Reading the interface between a minibinder and Blautia HPr

Let's begin with a serine. It sits in a loop of our target, beside a helical patch where valine, leucine and phenylalanine offer their greasy side chains. The target is HPr from Blautia, the phosphate carrier of the bacterial sugar phosphotransferase system, and its partner today is an 87-residue minibinder. Every structure and binding effect I describe is predicted by computation, and none is measured.

Here is the target sequence: MDRFFIELNTQERVEEYLRIMGKYEGDVKILAGDYEVDGKSVLGIFSLDLSHPVEIILYAADEEIKKRLEKFRV

And here is the starting binder: QNYYLFVDEAIVPASRAYETLKLAYEFLRKQYDAVVAVVKITDDGEDAELKIFGVLEESADEVYLQAKKDYPDAEVFNNEELEELLQ

Backbone model:
């Protein structure tokens, strides 16, 4: 289980995040304030306040996915 | 045989429902010929149950009509209706 903060504060970053997560096979959650969504859900992600960093929880270890997400990490 | 290439669903705050649909539509419309969306506000009015389909042009009418049958108590939108919401 890997847990860190990411910044998805532009449409371009959200779209790239969603493309990356399409390749991830594990369970993933995004936490934003009191909200928790499926980190692969297009509707879930766009329902969040993304003006501030959000917390991602990757329940399955995947170093390639973590590497691809590093550009968003804060 | 597969009418849609993409499907997603979420429960979101009702106050965020239409903005969420706008952003999702703008993203999916770049990738799919047509989009069908389903919106149902929960009984207490606090949440919206959203479902969205990305489809080929030739499947668009069938998916739209099937969604109206499957979700009779929900609002169902096609491309034209979603474009009007985005004005």
């Amino acid at each position: 289980m890997d847990r860190f903060f990411i910044e998805l504060n532009t449409q371009e970053r959200v779209e790239e995040y969603l493309r990356i997560m399409g390749k991830y096979e594990g369970d993933v959650k995004i936490l934003a304030g009191d909200y928790e969504v499926d980190g692969k859900s297009v509707l879930g992600i766009f329902s969040l306040d993304l003006s501030h960093p959000v917390e991602i929880i990757l329940y399955a270890a995947d170093e390639e996915i973590k590497k691809r997400l590093e550009k968003f990490r804060v | 045989q597969n009418y849609y290439l993409f499907v997603d669903e979420a429960i979101v705050p009702a106050s965020r429902a239409y903005e969420t649909l706008k952003l999702a539509y703008e993203f999916l419309r770049k990738q799919y010929d047509a989009v069908v969306a389903v919106v149902k506000i929960t009984d207490d009015g606090e949440d919206a149950e959203l479902k969205i389909f990305g489809v080929l042009e030739e499947s668009a009418d069938e998916v739209y009509l099937q969604a109206k049958k499957d979700y009779p108590d929900a609002e169902v939108f096609n491309n034209e209706e979603l474009e009007e919401l985005l004005q």

That serine is the target's Ser41. From the binder's first strand, Asp8 hydrogen-bonds to it and to the backbone of the target's Val42 and Leu43. The binder's Ala10, Thr20, Leu50 and Ile52 surround that leucine. Along the binder's first helix, Leu23 and Phe27 lie against the target's Phe46, and Lys30 forms a salt bridge with the target's Glu15. All mutations are in the binder, and each mutant is compared with the best design so far, which I call the parent.

We start with glutamate 9 to aspartate plus alanine 24 to aspartate. Predicted engagement of the target wanes sharply. Position 9 only grazes the target's Ser41 and Leu43 with either side chain. Ala24 lies just at the edge of the greasy patch, whereas Asp24 presses on the target's Val42 and Leu43. Burying a charge there is probably costly, though the pair cannot prove it. We keep the parent.

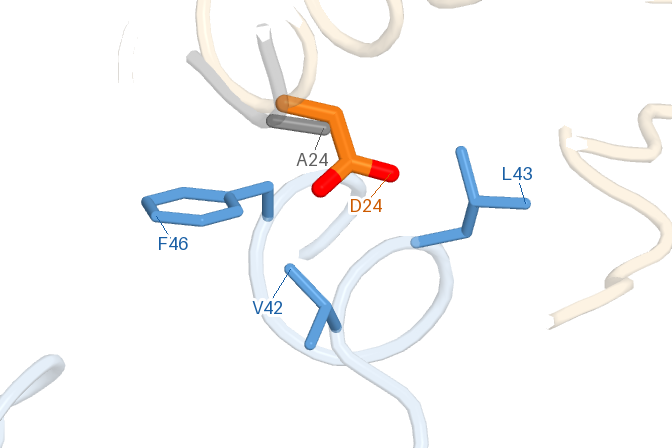
Alanine 24 to aspartate beside the target's Val42, Leu43 and Phe46, with the old side chain gray, the new one orange and target residues blue. Only one of the repeated predictions is pictured each time, with dashes for its possible hydrogen bonds; the text counts only contacts that most of the models share.

When arginine 16 to tyrosine and phenylalanine 27 to leucine are modeled together, the complex is essentially unaffected. Tyr16 gives up the arginine's hydrogen bonds to the backbone of the target's Phe46 and Ser47. Leu27 keeps the target's Glu15 and Phe46 but no longer reaches Leu18 or Val42, while the binder's Lys30 adds packing against Glu15. Those losses seem tolerable here, but without a gain the parent stays.

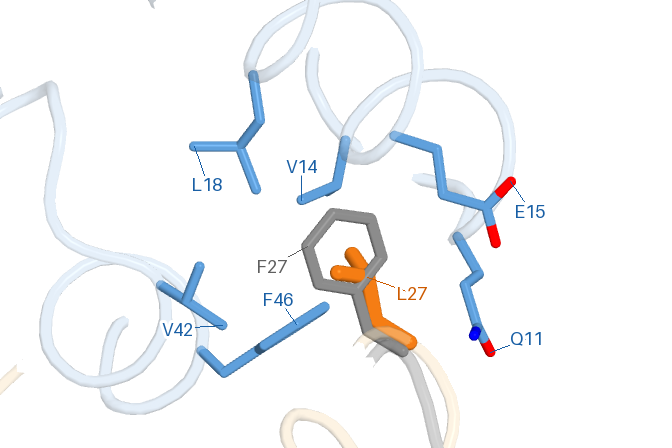
Phenylalanine 27 to leucine, with the target's Glu15, Leu18, Val42 and Phe46.

Leucine 50 to alanine is predicted to leave binding about the same. Leu50, on the third strand, rests on the target's Leu43, and alanine hardly reaches it. Presumably the other binder residues around Leu43 cover it well enough. The parent is unchanged.

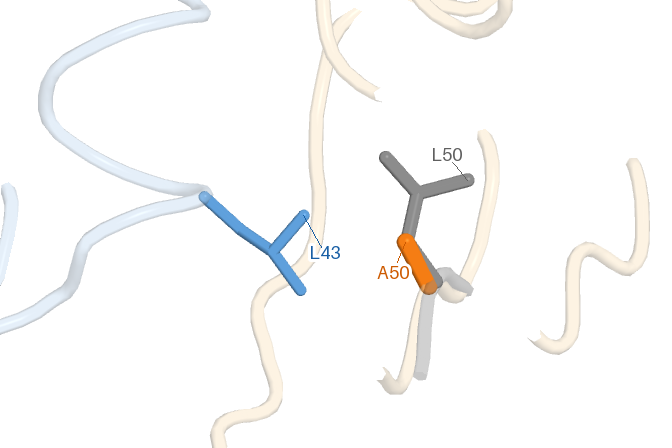
Leucine 50 to alanine, next to the target's Leu43.

Computed affinity following alanine 10 to isoleucine plus leucine 50 to phenylalanine turns out far lower. Both positions still contact the target's Leu43, and Ile10 extends to its Gly44, so lost contact is no explanation. I suspect crowding, perhaps from a branched side chain so near the target's backbone. We drop both.

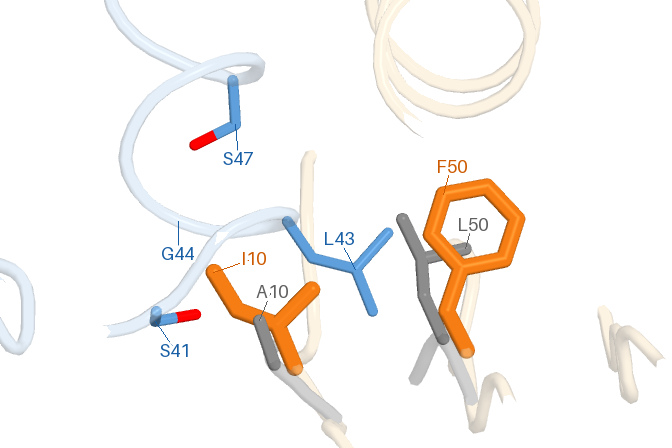
Alanine 10 to isoleucine and leucine 50 to phenylalanine, around the target's Ser41, Leu43, Gly44 and Ser47.

With arginine 16 to lysine and valine 55 to alanine, modeled engagement intensifies. Lys16 keeps the positive charge and the hydrogen bond to the backbone of the target's Ser47, but loses the one to Phe46. Position 55, on the third strand, has no stable target contact before or after. The contacts don't explain the gain, and neither mutation can claim it alone. This mutant becomes the parent.

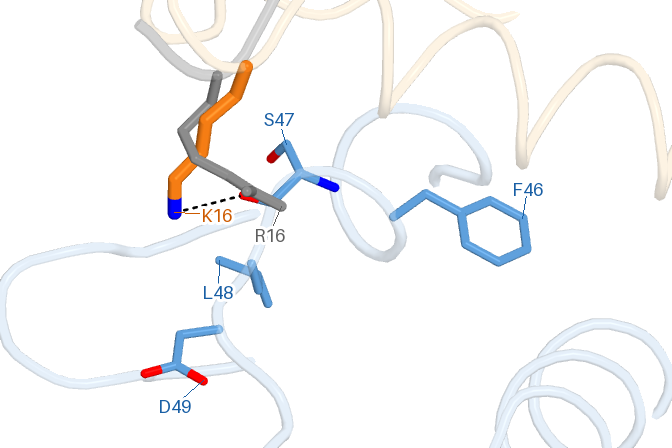
Arginine 16 to lysine, near the target's Phe46, Ser47, Leu48 and Asp49.

When tyrosine 18 to histidine is modeled, the complex is stabilized. Neither side chain holds a contact with the target. Farther along the same binder helix, however, Leu23 now packs against the target's Gln11, and Glu26 hydrogen-bonds to it. The effect looks indirect, perhaps a small change in how the helix sits. We carry His18 forward, along with Lys16 and Ala55.

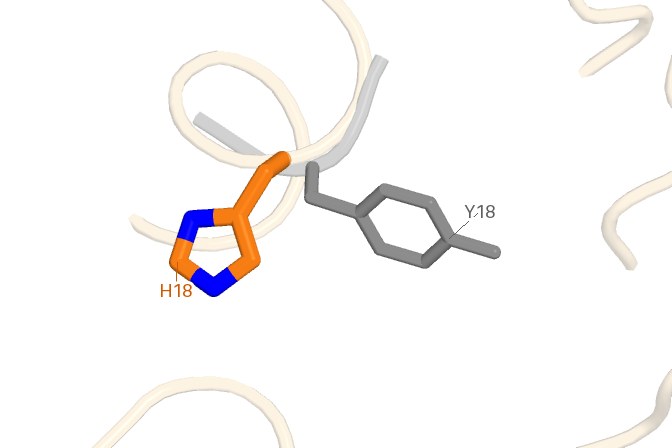
Tyrosine 18 to histidine, with no target residue near enough to draw.

Next, phenylalanine 27 to arginine is predicted to weaken binding greatly. In this parent the ring lies against the target's Glu15, Leu18, Arg19, Val42 and Phe46. Arginine keeps most of that and forms a salt bridge with Glu15, but the binder's Lys30 loses its own bridge to that glutamate, and the Gln11 contacts disappear. We seem to have traded one bridge for another while putting charge on a largely nonpolar surface. Phe27 stays.

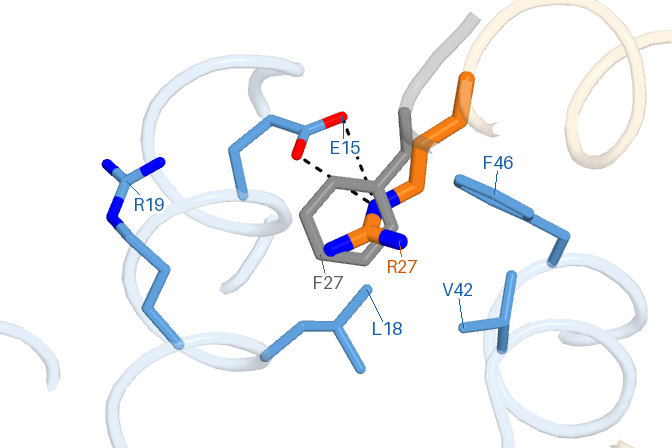
Phenylalanine 27 to arginine, among the target's Glu15, Leu18, Arg19, Val42 and Phe46.

Predicted affinity following alanine 24 to tryptophan comes out much lower. The alanine just brushes the target's Val42, Leu43 and Phe46, and the mutant cannot be placed on the target with any confidence, so I have no new contacts to interpret. Taken with the earlier aspartate, this suggests there is room for little more than a methyl group. We keep alanine.

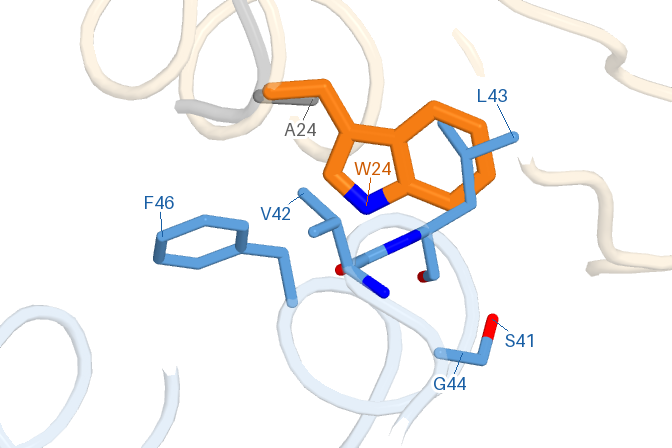
Alanine 24 to tryptophan, with the mutant laid onto the parent's pose near the target's Val42, Leu43 and Phe46.

For phenylalanine 27 to leucine combined with leucine 50 to arginine, computed engagement falls steeply. Leu27 again retains only the target's Glu15 and Phe46, and Arg50 merely skims its Leu43 and Ser47. The binder's Phe6 comes off the target's Val42, and the Gln11 contacts go. Since Leu27 was tolerated before, a charge beside Leu43 is the likelier culprit, although both the parent and the accompanying mutation differ now. Neither is kept.

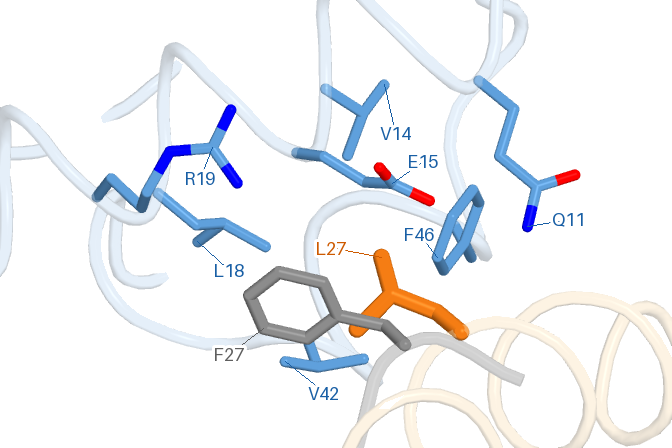
Phenylalanine 27 to leucine, facing the target's Glu15, Leu18, Arg19, Val42 and Phe46.

When we model aspartate 8 to phenylalanine with lysine 30 to histidine, the complex is strongly destabilized. Phe8 lies on the target's Ser41, Val42 and Leu43, but a phenyl ring cannot replace the carboxylate's hydrogen bonds. His30 loses the salt bridge to the target's Glu15. The binder's Glu9 gains a backbone hydrogen bond to Ser41, and Ala24 and Leu28 gain packing, while Phe6 and the Gln11 contacts let go. Either polar loss could matter, and the parent stands.

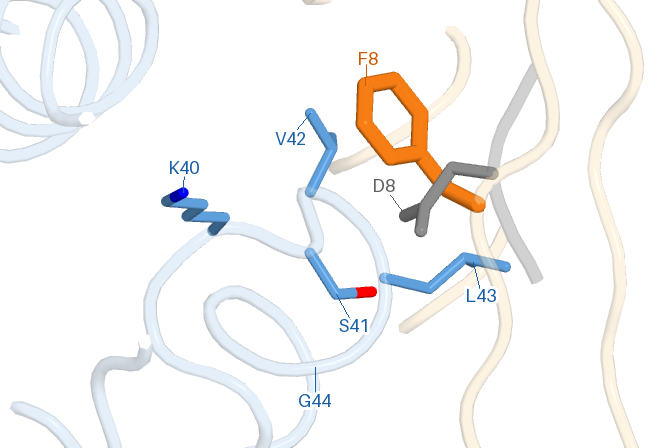
Aspartate 8 to phenylalanine, by the target's Ser41, Val42 and Leu43.

Aspartate 8 to tryptophan with phenylalanine 27 to valine is predicted to weaken binding severely. Trp8 hydrogen-bonds to the backbone of the target's Lys40, but the aspartate's network is gone, and the shorter Val27 misses the target's Leu18 and Arg19. The Phe6 and Gln11 contacts vanish again, and new ones from the binder's Glu9, Lys16 and Ala24 apparently cannot compensate. We discard the pair.

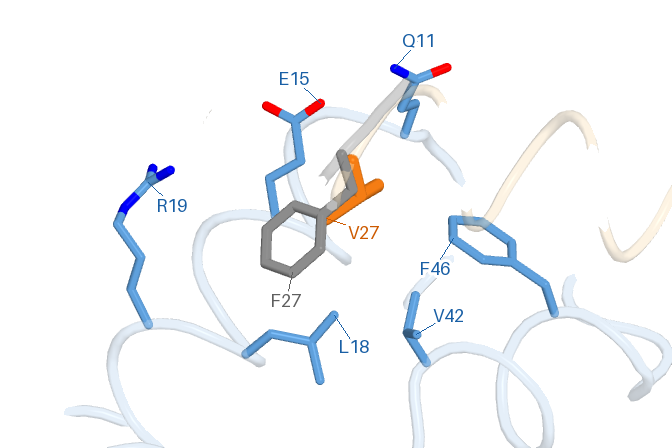
Phenylalanine 27 to valine, with the target's Glu15, Leu18, Arg19, Val42 and Phe46.

Modeled affinity after isoleucine 52 to arginine turns out far lower. Ile52, on the third strand, packs against the target's Leu43, whereas arginine finds no lasting partner. The Gln11 contacts are lost and the binder's Leu28 meets the target's Val42, suggesting a shifted pose. A long, charged side chain probably cannot fill this nonpolar spot, so Ile52 remains.

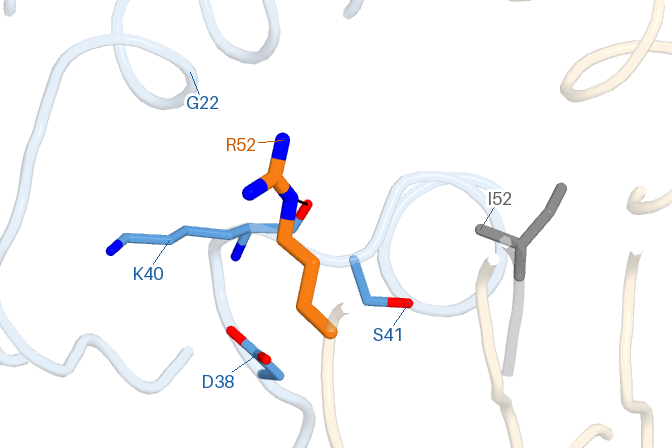
Isoleucine 52 to arginine, with the parent laid onto the new pose and the target's Gly22, Asp38, Lys40 and Ser41 drawn.

With leucine 50 to tyrosine, predicted engagement persists more or less unchanged. The ring leans on the target's Leu43 as the leucine does. So this position accepts both alanine and a large aromatic, which points back to Ile10 as the likelier problem in the mutant that carried Phe50. We stay with leucine.

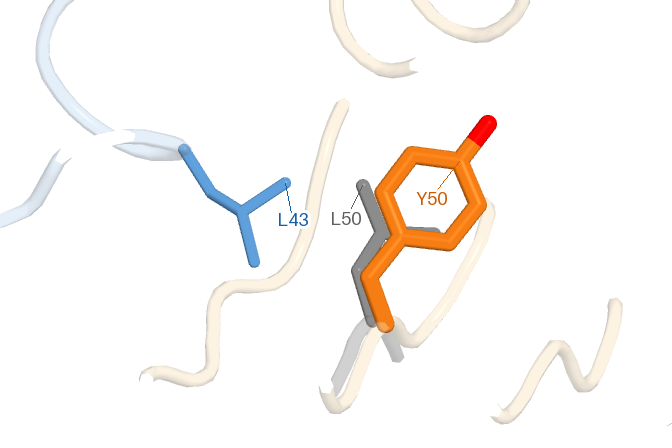
Leucine 50 to tyrosine, beside the target's Leu43.

When alanine 10 to proline and glutamate 26 to isoleucine are modeled, the complex is destabilized. Pro10 still contacts the target's Leu43, though proline can distort a strand. Ile26 cannot hydrogen-bond to the target's Gln11 and only brushes its Glu15. The binder's Leu23 also leaves Gln11, while Ala24 settles against Leu43. Either mutation could be responsible, and we take neither.

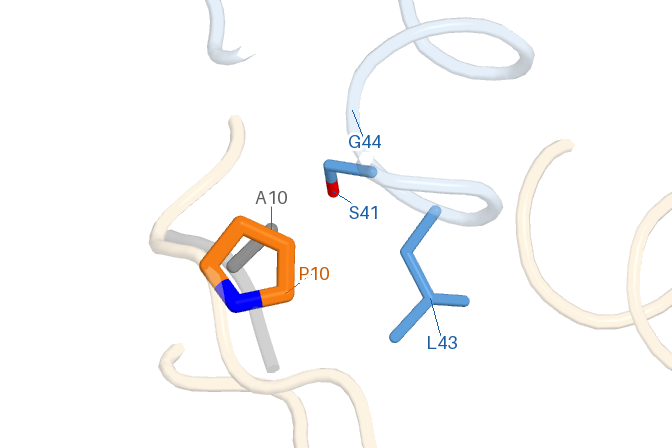
Alanine 10 to proline, near the target's Ser41, Leu43 and Gly44.

Aspartate 8 to valine together with phenylalanine 27 to asparagine is predicted to weaken binding drastically. No reliable pose emerges, so I can only reason from chemistry. Valine has no side-chain group to hydrogen-bond around the target's Ser41, and asparagine is small and polar where the ring covered the target's Leu18, Val42 and Phe46. The parent holds.

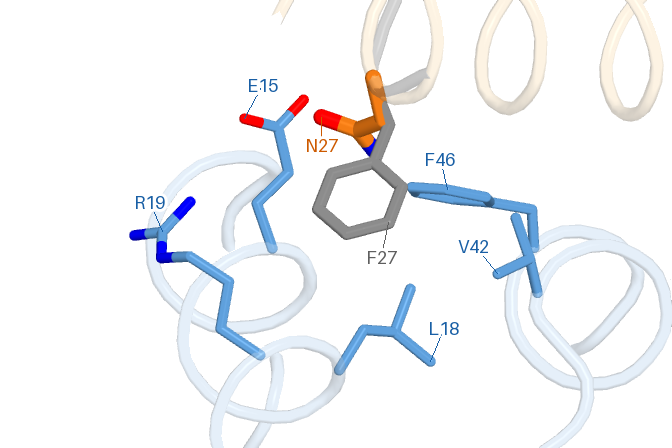
Phenylalanine 27 to asparagine, with the mutant laid onto the parent's pose by the target's Glu15, Leu18, Val42 and Phe46.

Computed affinity following glutamate 57 to alanine turns out about the same. This position, on the binder's second helix, makes no persistent target contact with either residue, so its charge seems to matter little. We leave the glutamate in place.

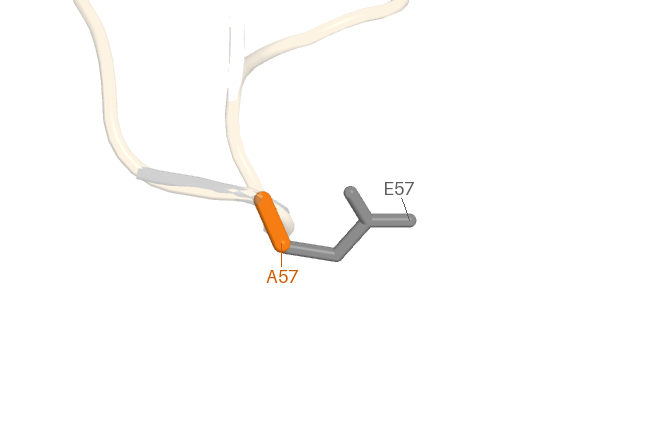
Glutamate 57 to alanine, with no target residue within drawing range.

That leaves the best design, which carries arginine 16 to lysine, tyrosine 18 to histidine and valine 55 to alanine. It is predicted to bind far better than the start, with a confidently modeled interface, yet none of those residues holds a stable target contact in the final model.

Here is its sequence: QNYYLFVDEAIVPASKAHETLKLAYEFLRKQYDAVVAVVKITDDGEDAELKIFGALEESADEVYLQAKKDYPDAEVFNNEELEELLQ

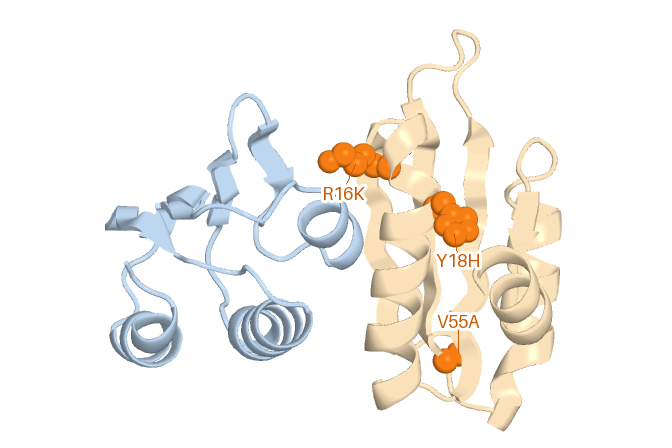
The final complex, with the target pale blue, the binder pale orange and the side chains that differ from the start as orange spheres.

So what does this target want? The predictions favor a close, uncharged fit over its Val42, Leu43 and Phe46, supplied by the binder's Phe6, Ala10, Thr20, Leu23, Phe27 and Ile52. They favor isoleucine over a charged residue at 52, and small side chains at 24 and probably 10. At 27 they favor a broad nonpolar side chain, with phenylalanine retained and leucine tolerated in one setting. Position 50 is forgiving, though arginine there is suspect.

Around that core, the predictions favor polar partners: the binder's Asp8 for the target's Ser41 and neighboring backbone, Glu26 for Gln11, and Lys30 for Glu15. Each was replaced only alongside another mutation, so its individual worth is uncertain. The things to avoid are charge against the greasy patch, bulk where the fit is tight, and trading those polar partners for extra packing. And look just beyond the contact surface too, because a change that never touches the target can still improve predicted binding.